# A minibinder against the copper chaperone PCu(A)C, mutation by mutation

The starting design was an 85-residue minibinder, modeled with two helices and the loop between them resting against the copper chaperone PCu(A)C from Chitinibacteraceae.

Target sequence: MLKKCFISAALLCLSVLSFAHEYTVGELQIKHPWARASASGASNAGAFMVINSASDDQLVQVSGEIANKVEIHEMKMVDGVMKMRQISALPLAAGSETKLAPGTYHIMLMGLKQPLKEGEKFPLTLTFAKAGVVTVQVKIEAMTYQASSTAHAAH

Starting binder sequence: QKFRKLSPKEQQLKAAELMMLLFALGIADPDDEVPFAEETEQIDSESFKAFVEALKEIRKMGLSKKEALKAALEALKEIREAAAQ

This is the structural model for those sequences.
């Protein structure tokens, strides 16, 4: 009986470590933080994730040591030209899923301090207006990775 | 030819993914304004992988960023045209 309790406690600790790619802060759930692998000498990269929120909130800051600047960006096509701009906050609507994905919003990593190597992870710290602060581990995927294919397969 | 006209939203999503790849290969920067043709944005998964390989080869050429971007857009056009054959 005591040996079963020991084994169960150890397995629970290991199970907590297995949930590194899904995060909860307040009424928010953050899923699948990822970035594409980058070539040596590349200075910029995007980071992406999915955020579910039970109540209205805003992502107001992202920080991390991986790059000189970390910004929230919006991408738009205007007259066949792809343009992007920094935004000061990303609204998170109550009861909705907000995707940070290519072509909508993303976290822009500017002045990378090292190449993003496939299979590695790096931390980003997210600050929400209401939910507070959380640090997530961003998984570095292959250069050929396409999230829409992975999301399709998951559902 | 087996491609259809993409909606403006679909064009934006496809072009954005290609743009992120250009960042990853150091060929474009966030302040660059990259022109994408509607046909260029309509590529399948196999063509995307071919484009990644083409960008790696372009990067090895030691071109200026402007020259590398021009070469990347030409490579994308050629890959898409070949896939439409």
């Amino acid at each position: 009986m005591l040996k079963k309790c020991f084994i169960s406690a150890a397995l629970l600790c290991l199970s907590v470590l297995s949930f590194a790619h899904e995060y909860t802060v307040g009424e928010l759930q953050i899923k699948h933080p990822w970035a594409r692998a980058s070539a040596s000498g590349a200075s910029n990269a995007g980071a992406f994730m999915v955020i579910n929120s039970a109540s209205d909130d805003q992502l107001v800051q992202v920080s991390g040591e991986i790059a000189n600047k970390v910004e929230i960006h919006e991408m738009k096509m205007v007259d066949g030209v792809m343009k992007m701009r920094q935004i000061s906050a990303l609204p998170l609507a109550a009861g909705s899923e907000t995707k940070l994905a290519p072509g909508t919003y993303h976290i822009m990593l500017m002045g990378l301090k090292q190449p993003l190597k496939e299979g590695e992870k790096f931390p980003l710290t997210l600050t929400f207006a209401k939910a507070g602060v959380v640090t997530v581990q961003v998984k570095i995927e292959a250069m050929t990775y396409q999230a829409s294919s992975t999301a399709h397969a998951a559902h | 030819q087996k491609f259809r006209k993409l909606s403006p939203k679909e064009q934006q999503l496809k072009a954005a993914e290609l743009m992120m790849l250009l960042f990853a290969l150091g060929i474009a920067d966030p302040d660059d304004e990259v022109p994408f043709a509607e046909e260029t944005e309509q590529i399948d998964s196999e063509s995307f992988k071919a484009f990644v390989e083409a960008l790696k080869e372009i990067r090895k050429m030691g071109l200026s960023k402007k020259e590398a971007l021009k070469a990347a857009l030409e490579a994308l056009k050629e890959i898409r045209e070949a896939a439409a054959q």

The binder's first helix lay across a methionine-rich surface that included target Met75, Met82, Met84 and Met108, with binder Gln12 hydrogen-bonding to the target backbone. In the binder's loop, Val34 and Phe36 paired backbone to backbone with target Met82 and Gly80. The second helix covered target Met143, Thr144 and Gln146.

Every structure and binding effect described here was computed, not measured. Each mutant was made from the running best and compared with it, and all mutations were in the binder.

## 1. Ala24Tyr/Pro30Phe

The predicted outcome of Ala24Tyr/Pro30Phe was a greatly destabilized complex. Binder Ala24 had sat against target Ser38, sharing a backbone hydrogen bond with target Ala39, while binder Pro30 had touched target Asn44, Met84, Met108 and Met110. The mutant could not be placed reliably, so crowding by the aromatic rings is only a plausible explanation.

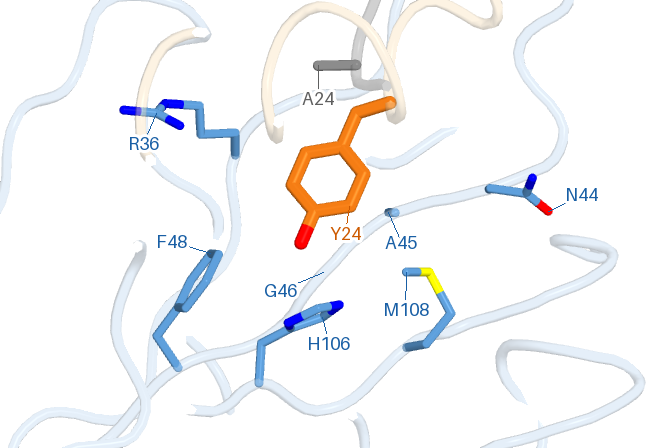
Ala24Tyr near target Asn44, Ala45 and Met108, with the old side chain gray, the new one orange and target residues blue. Each close-up shows one of several predicted models, with close polar atoms joined by dashes; the text follows the consensus of the predictions, so the two can differ.

## 2. Ala24Leu/Pro30Ile

The modeled complex suggested that Ala24Leu/Pro30Ile loosened binding greatly. Binder Leu24 met target Asn44, Ala45 and Met108 but lost the backbone bond to target Ala39. Binder Ile30 kept only target Met84, and binder Gln12 lost hydrogen bonds farther away. The extra bulk may have displaced the binder.

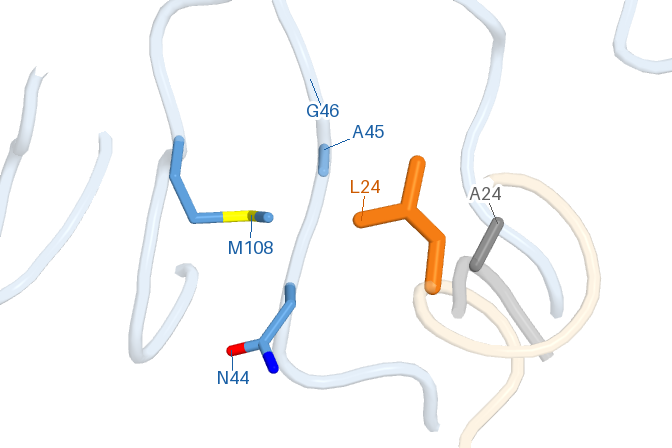
Ala24Leu near target Asn44, Ala45 and Met108, with the old binder laid onto the new pose.

## 3. Ala16Ser/Phe36Asn

Predicted affinity after Ala16Ser/Phe36Asn was sharply reduced. Binder Ser16, in the first helix, stayed against target Met75 and Pro102 and added a hydrogen bond to the target Gly103 backbone. Binder Asn36 kept its backbone pairing but left target Met82, and binder Gln12 lost its bond to target Met77. A new hydrogen bond need not pay off, since polar groups must shed water to form it.

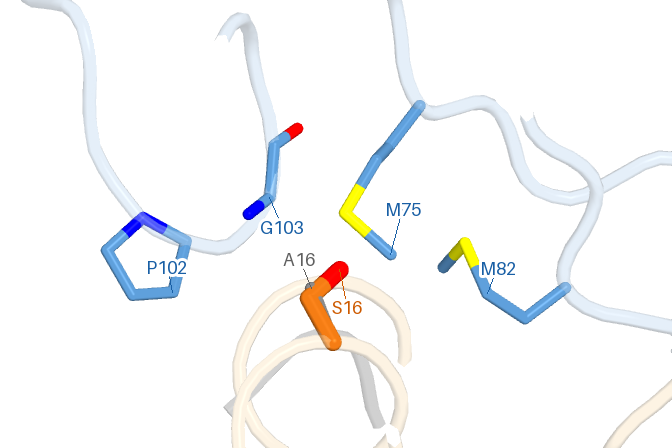
Ala16Ser among target Met75, Met82, Pro102 and Gly103.

## 4. Gln12Met/Phe48Tyr

Under Gln12Met/Phe48Tyr, interaction with the target was predicted to be disfavored. Binder Gln12 had hydrogen-bonded to the backbone of target Met75, Met77 and Gly103, whereas methionine offered only packing. On the second helix, binder Tyr48 kept the ring's contacts and added a hydrogen bond to target Arg36. Losing the glutamine amide may have outweighed that addition.

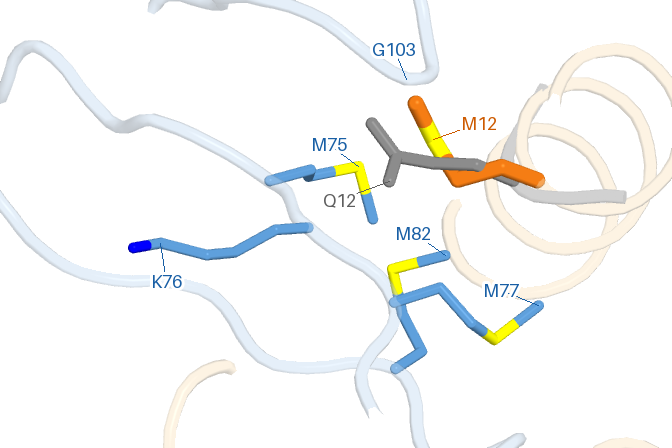
Gln12Met beside target Met75, Lys76, Met77 and Gly103.

## 5. Gln11Met/Lys49Leu

The computed outcome of Gln11Met/Lys49Leu was a much less stable complex. Binder Gln11 had grazed target Met77, and methionine found no lasting partner. Binder Leu49 rested on target Thr144, as lysine had. These local differences hardly explain the result, although the first helix also gained contacts at target Ala42 and Ser43 while binder Gln12 lost its bond to target Met77.

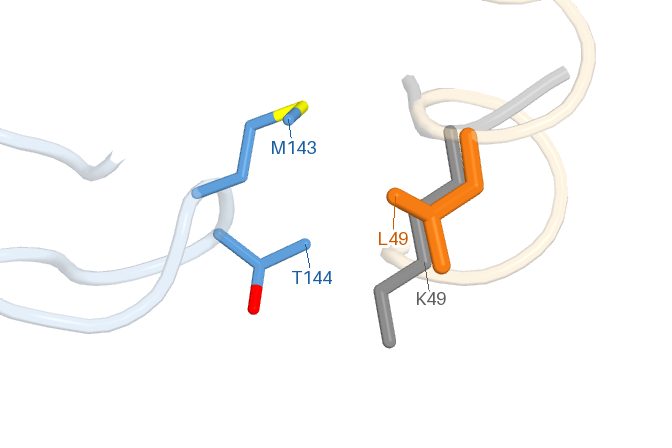
Lys49Leu beside target Met143 and Thr144, with the old binder laid onto the new pose.

## 6. Glu17Asn/Phe36Trp

The model suggested that Glu17Asn/Phe36Trp left binding about the same. At binder position 17, a salt bridge with target Arg36 became a hydrogen bond. Binder Trp36 kept the backbone pairing and leaned on target Met77 instead of Met82, while binder Glu33 gained a salt bridge with target Lys83. These exchanges may have balanced, and the start remained the running best.

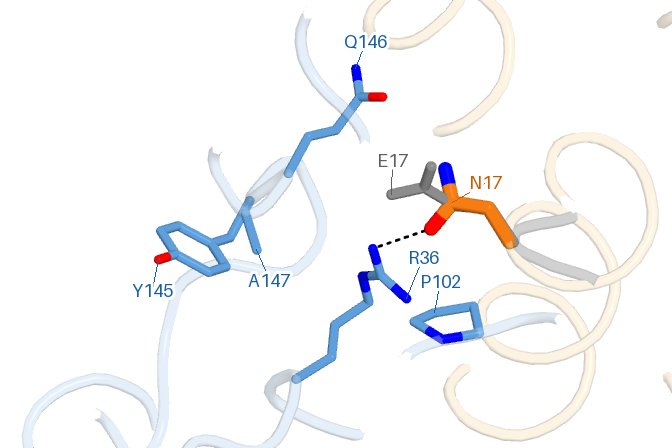
Glu17Asn near target Arg36, Pro102 and Gln146.

## 7. Gln12Glu/Leu21Trp

Computed affinity after Gln12Glu/Leu21Trp was reduced. Binder Glu12 kept only the backbone bond to target Met77, probably because a carboxylate accepts hydrogen bonds but cannot donate them as an amide does. Binder Trp21 reached target Arg36, Gln146 and the Met143 backbone, but binder Glu17, Ala24 and Val52 lost packing.

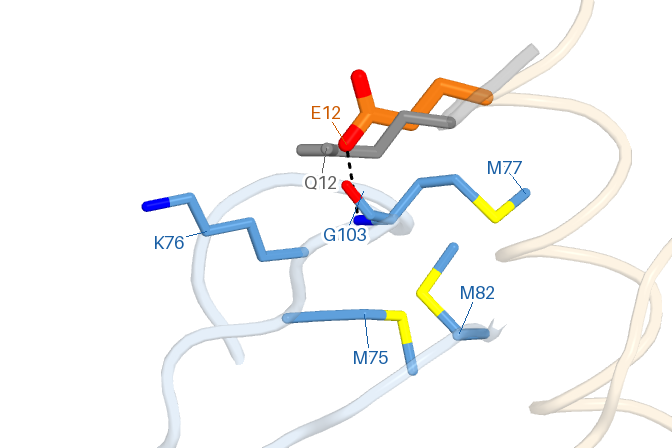
Gln12Glu beside target Met75, Met77 and Gly103.

## 8. Phe48Arg/Arg59Glu

With Phe48Arg/Arg59Glu, the interaction was expected to be disfavored. Binder Arg48 hydrogen-bonded to the target Thr144 backbone but brought positive charge close to target Arg36. Binder Glu59 gave up arginine's packing on target Ala39 and its bond to the target Ser40 backbone. Either the repulsion or the lost contacts could have been responsible.

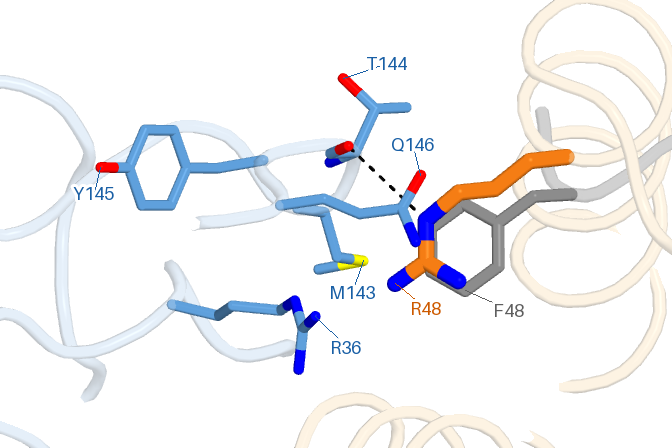
Phe48Arg near target Arg36, Thr144 and Gln146.

## 9. Gln11Phe

The predicted outcome of Gln11Phe was a more stable complex. Where binder Gln11 had only brushed target Met77, the ring now packed against it. Aromatic rings pair well with methionine's polarizable sulfur, which may explain a contact that the flexible methionine of mutant 5 never held. This mutant became the running best.

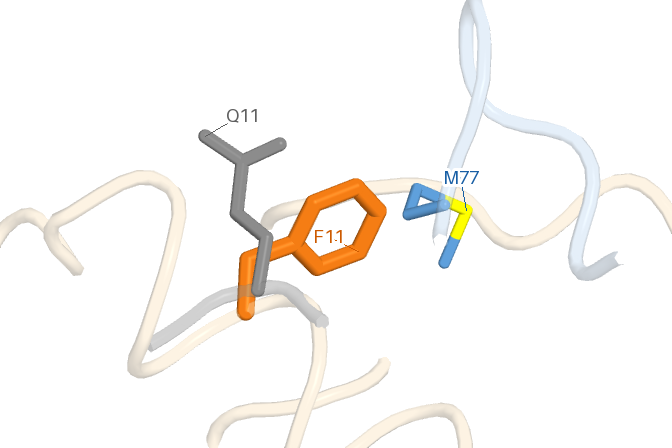
Gln11Phe beside target Met77.

## 10. Phe36Asn/Arg59Val

The modeled complex indicated that Phe36Asn/Arg59Val loosened binding greatly. Binder Asn36 hydrogen-bonded to the target Gly80 backbone but lost the packing on target Met77 that the ring made in the running best. Binder Val59 no longer reached target Ala39 or Ser40, and binder Gln12 lost its bonds to target Met75 and Met77. Both shorter side chains may have removed support.

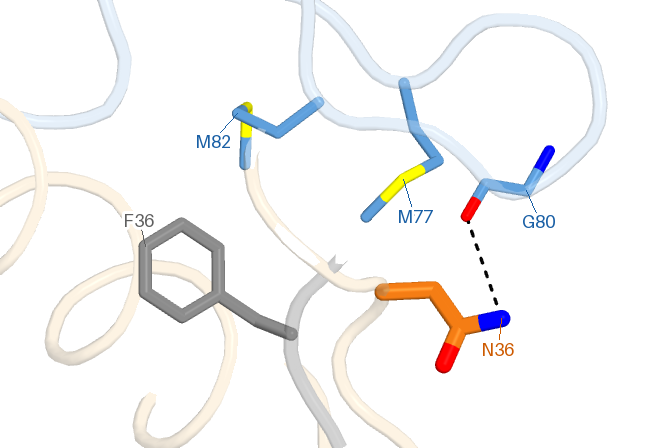
Phe36Asn near target Met77, Gly80 and Met82.

## 11. Phe23Ile/Glu41Leu

Predicted affinity after Phe23Ile/Glu41Leu improved. In the first helix, binder Phe23 had lain on target Met84 and Met108, whereas isoleucine settled against target Asn44. Binder Leu21 gained packing on target Arg36, and binder Asp29 lost its bond to target Asn44. Binder loop position 41 had no lasting contact before or after. The contacts do not clearly explain the gain, and both mutations were carried forward.

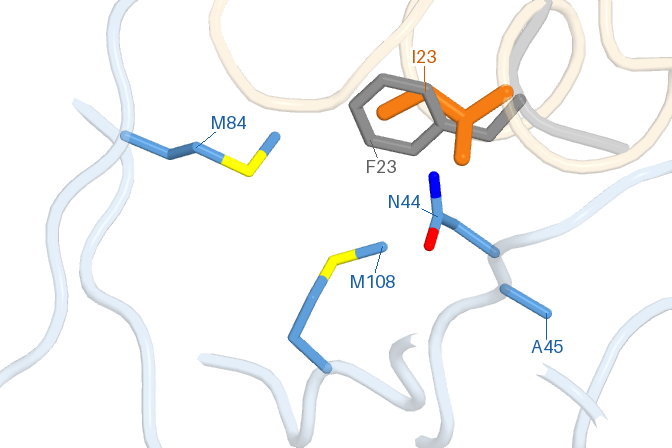
Phe23Ile among target Asn44, Met84 and Met108.

## 12. Leu13Glu/Ala16Gly

Under Leu13Glu/Ala16Gly, the interaction was predicted to be favored. Binder Leu13 had rested on target Gly103, and binder Ala16 on target Met75, Met82 and Pro102; their replacements only skimmed that surface. However, binder Gln12, Met19 and Met20 gained packing on target Gly103, Met84 and Met108, respectively. Less bulk may have let the helix settle closer. Both mutations joined the running best.

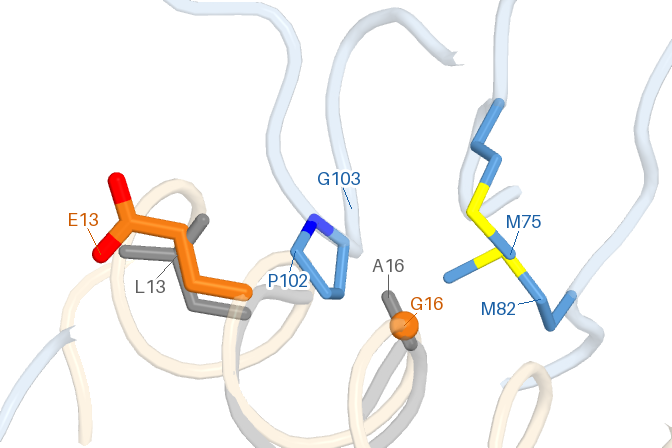
Ala16Gly and Leu13Glu near target Met75, Met82, Pro102 and Gly103.

## 13. Leu21Val

The computed outcome of Leu21Val was essentially unchanged stability. Binder Val21 touched target Arg36 just as leucine had, suggesting that the smaller side chain sufficed. Binder Ser45 gained a hydrogen bond to target Gln146 without evident benefit, and leucine was retained.

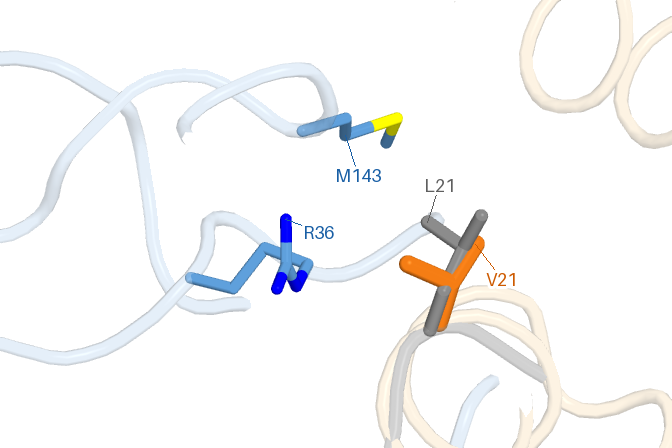
Leu21Val beside target Arg36 and Met143.

## 14. Gly16Met/Gly26Phe

Modeling suggested that Gly16Met/Gly26Phe loosened binding severely. Binder Gly16 had faced target Met75, Met82, Pro102 and Gly103, and binder Gly26, in the loop, had grazed target Ala42. No trustworthy arrangement emerged for the mutant. Methionine may not have fitted under the helix, or the loop may have needed glycine's flexibility.

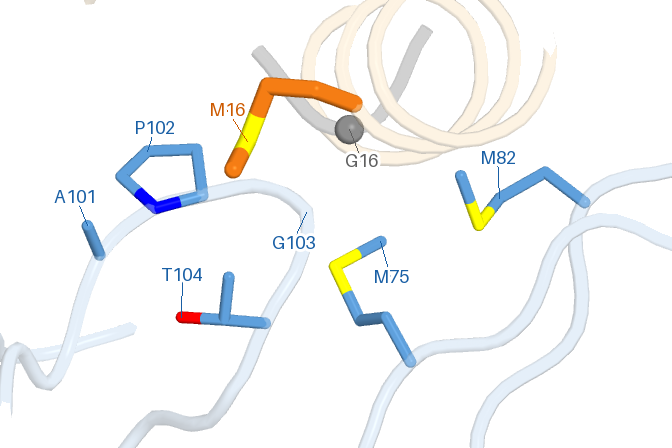
Gly16Met near target Met75, Met82 and Pro102, with the mutant laid onto the earlier design's pose.

## 15. Met19Phe

Expected affinity after Met19Phe was about the same. Binder Phe19 covered target Met75, Met82 and Met84, as methionine had, so this patch seemed to accept either hydrophobic shape. The mutation was not kept.

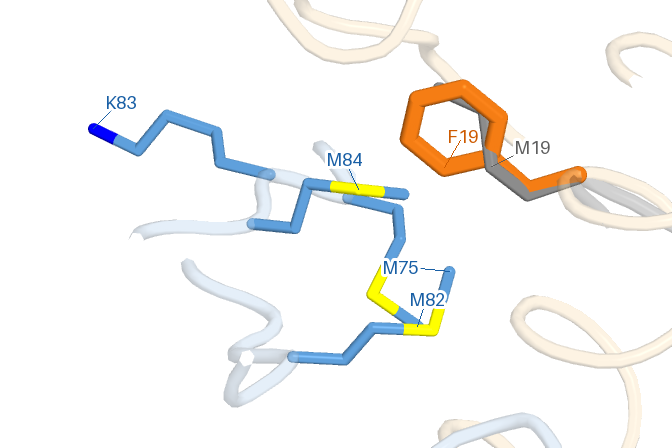
Met19Phe against target Met75, Met82 and Met84.

## 16. Ala24Met/Asp32Leu

With Ala24Met/Asp32Leu, the interaction was predicted to be strongly disfavored. Binder Met24 kept the backbone bond to target Ala39 but exchanged target Ser38 for Arg36 and Met143. Binder Val52 lost target Met143, and binder Glu17 traded target Gln146 for Arg36 and Pro102. Binder loop position 32 hardly touched the target either way, making bulk at position 24 the likelier cause.

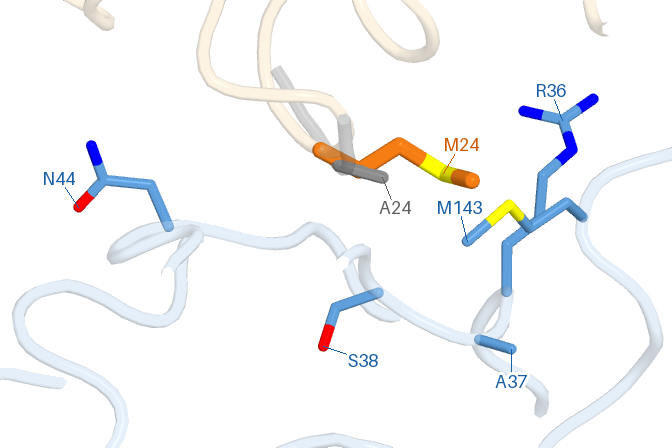
Ala24Met near target Arg36, Ser38 and Met143.

## 17. Phe48Ser

The predicted outcome of Phe48Ser was a less stable complex. Binder Phe48 had covered target Thr144 and Gln146, but serine scarcely reached the latter, and binder Lys49 also lost target Thr144. This lone mutation suggested that the ring's packing mattered, and phenylalanine stayed.

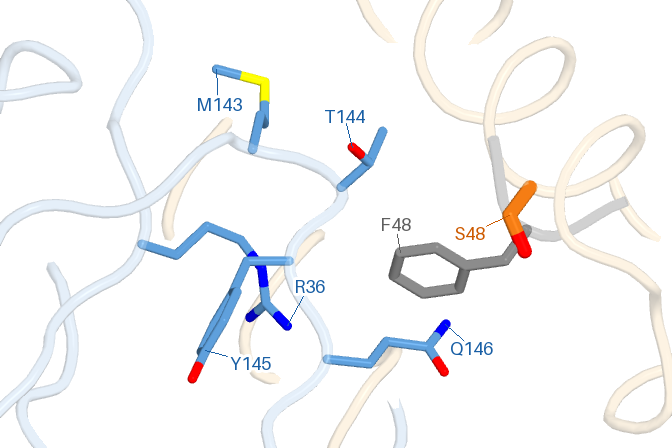
Phe48Ser near target Thr144 and Gln146.

## The overall best design

The best design was mutant 12, carrying Gln11Phe/Leu13Glu/Ala16Gly/Phe23Ile/Glu41Leu. It was predicted to bind far better than the start, with a confidently modeled interface.

Final binder sequence: QKFRKLSPKEFQEKAGELMMLLIALGIADPDDEVPFAEETLQIDSESFKAFVEALKEIRKMGLSKKEALKAALEALKEIREAAAQ

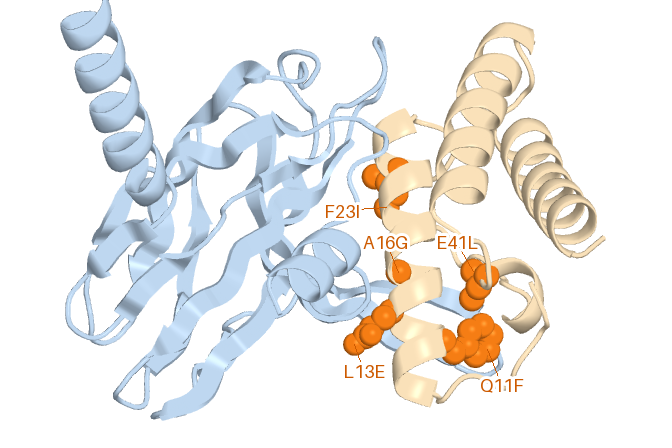
The whole final complex, with the target pale blue, the binder pale orange and side chains that differ from the start as orange spheres.

## What this target wants from a binder

The predictions favored hydrophobic cover for the target's methionines: phenylalanine at binder position 11, methionine or phenylalanine at 19, and an aromatic ring at 36. Binder Met20 and Val34 also carried the interface but were never varied, and binder Ile23 was favored only in company with Leu41. The polar anchor appeared to be binder Gln12, whose amide could both donate and accept bonds with the target backbone.

Close approach seemed to need small binder residues, with glycine at 16 (tested alongside Glu13) and alanine at 24. The best model also kept binder Pro30 near target Asn44, binder Phe48 on target Thr144 and Gln146, and binder Arg59 reaching target Ser40.

The predictions argued against bulk at binder positions 16 and 24, replacing Gln12 or Pro30, shortening the side chains at 36, 48 or 59, and placing positive charge beside target Arg36. Apart from shortening binder Phe48, these warnings rest on paired mutations, so the share of each remains an inference.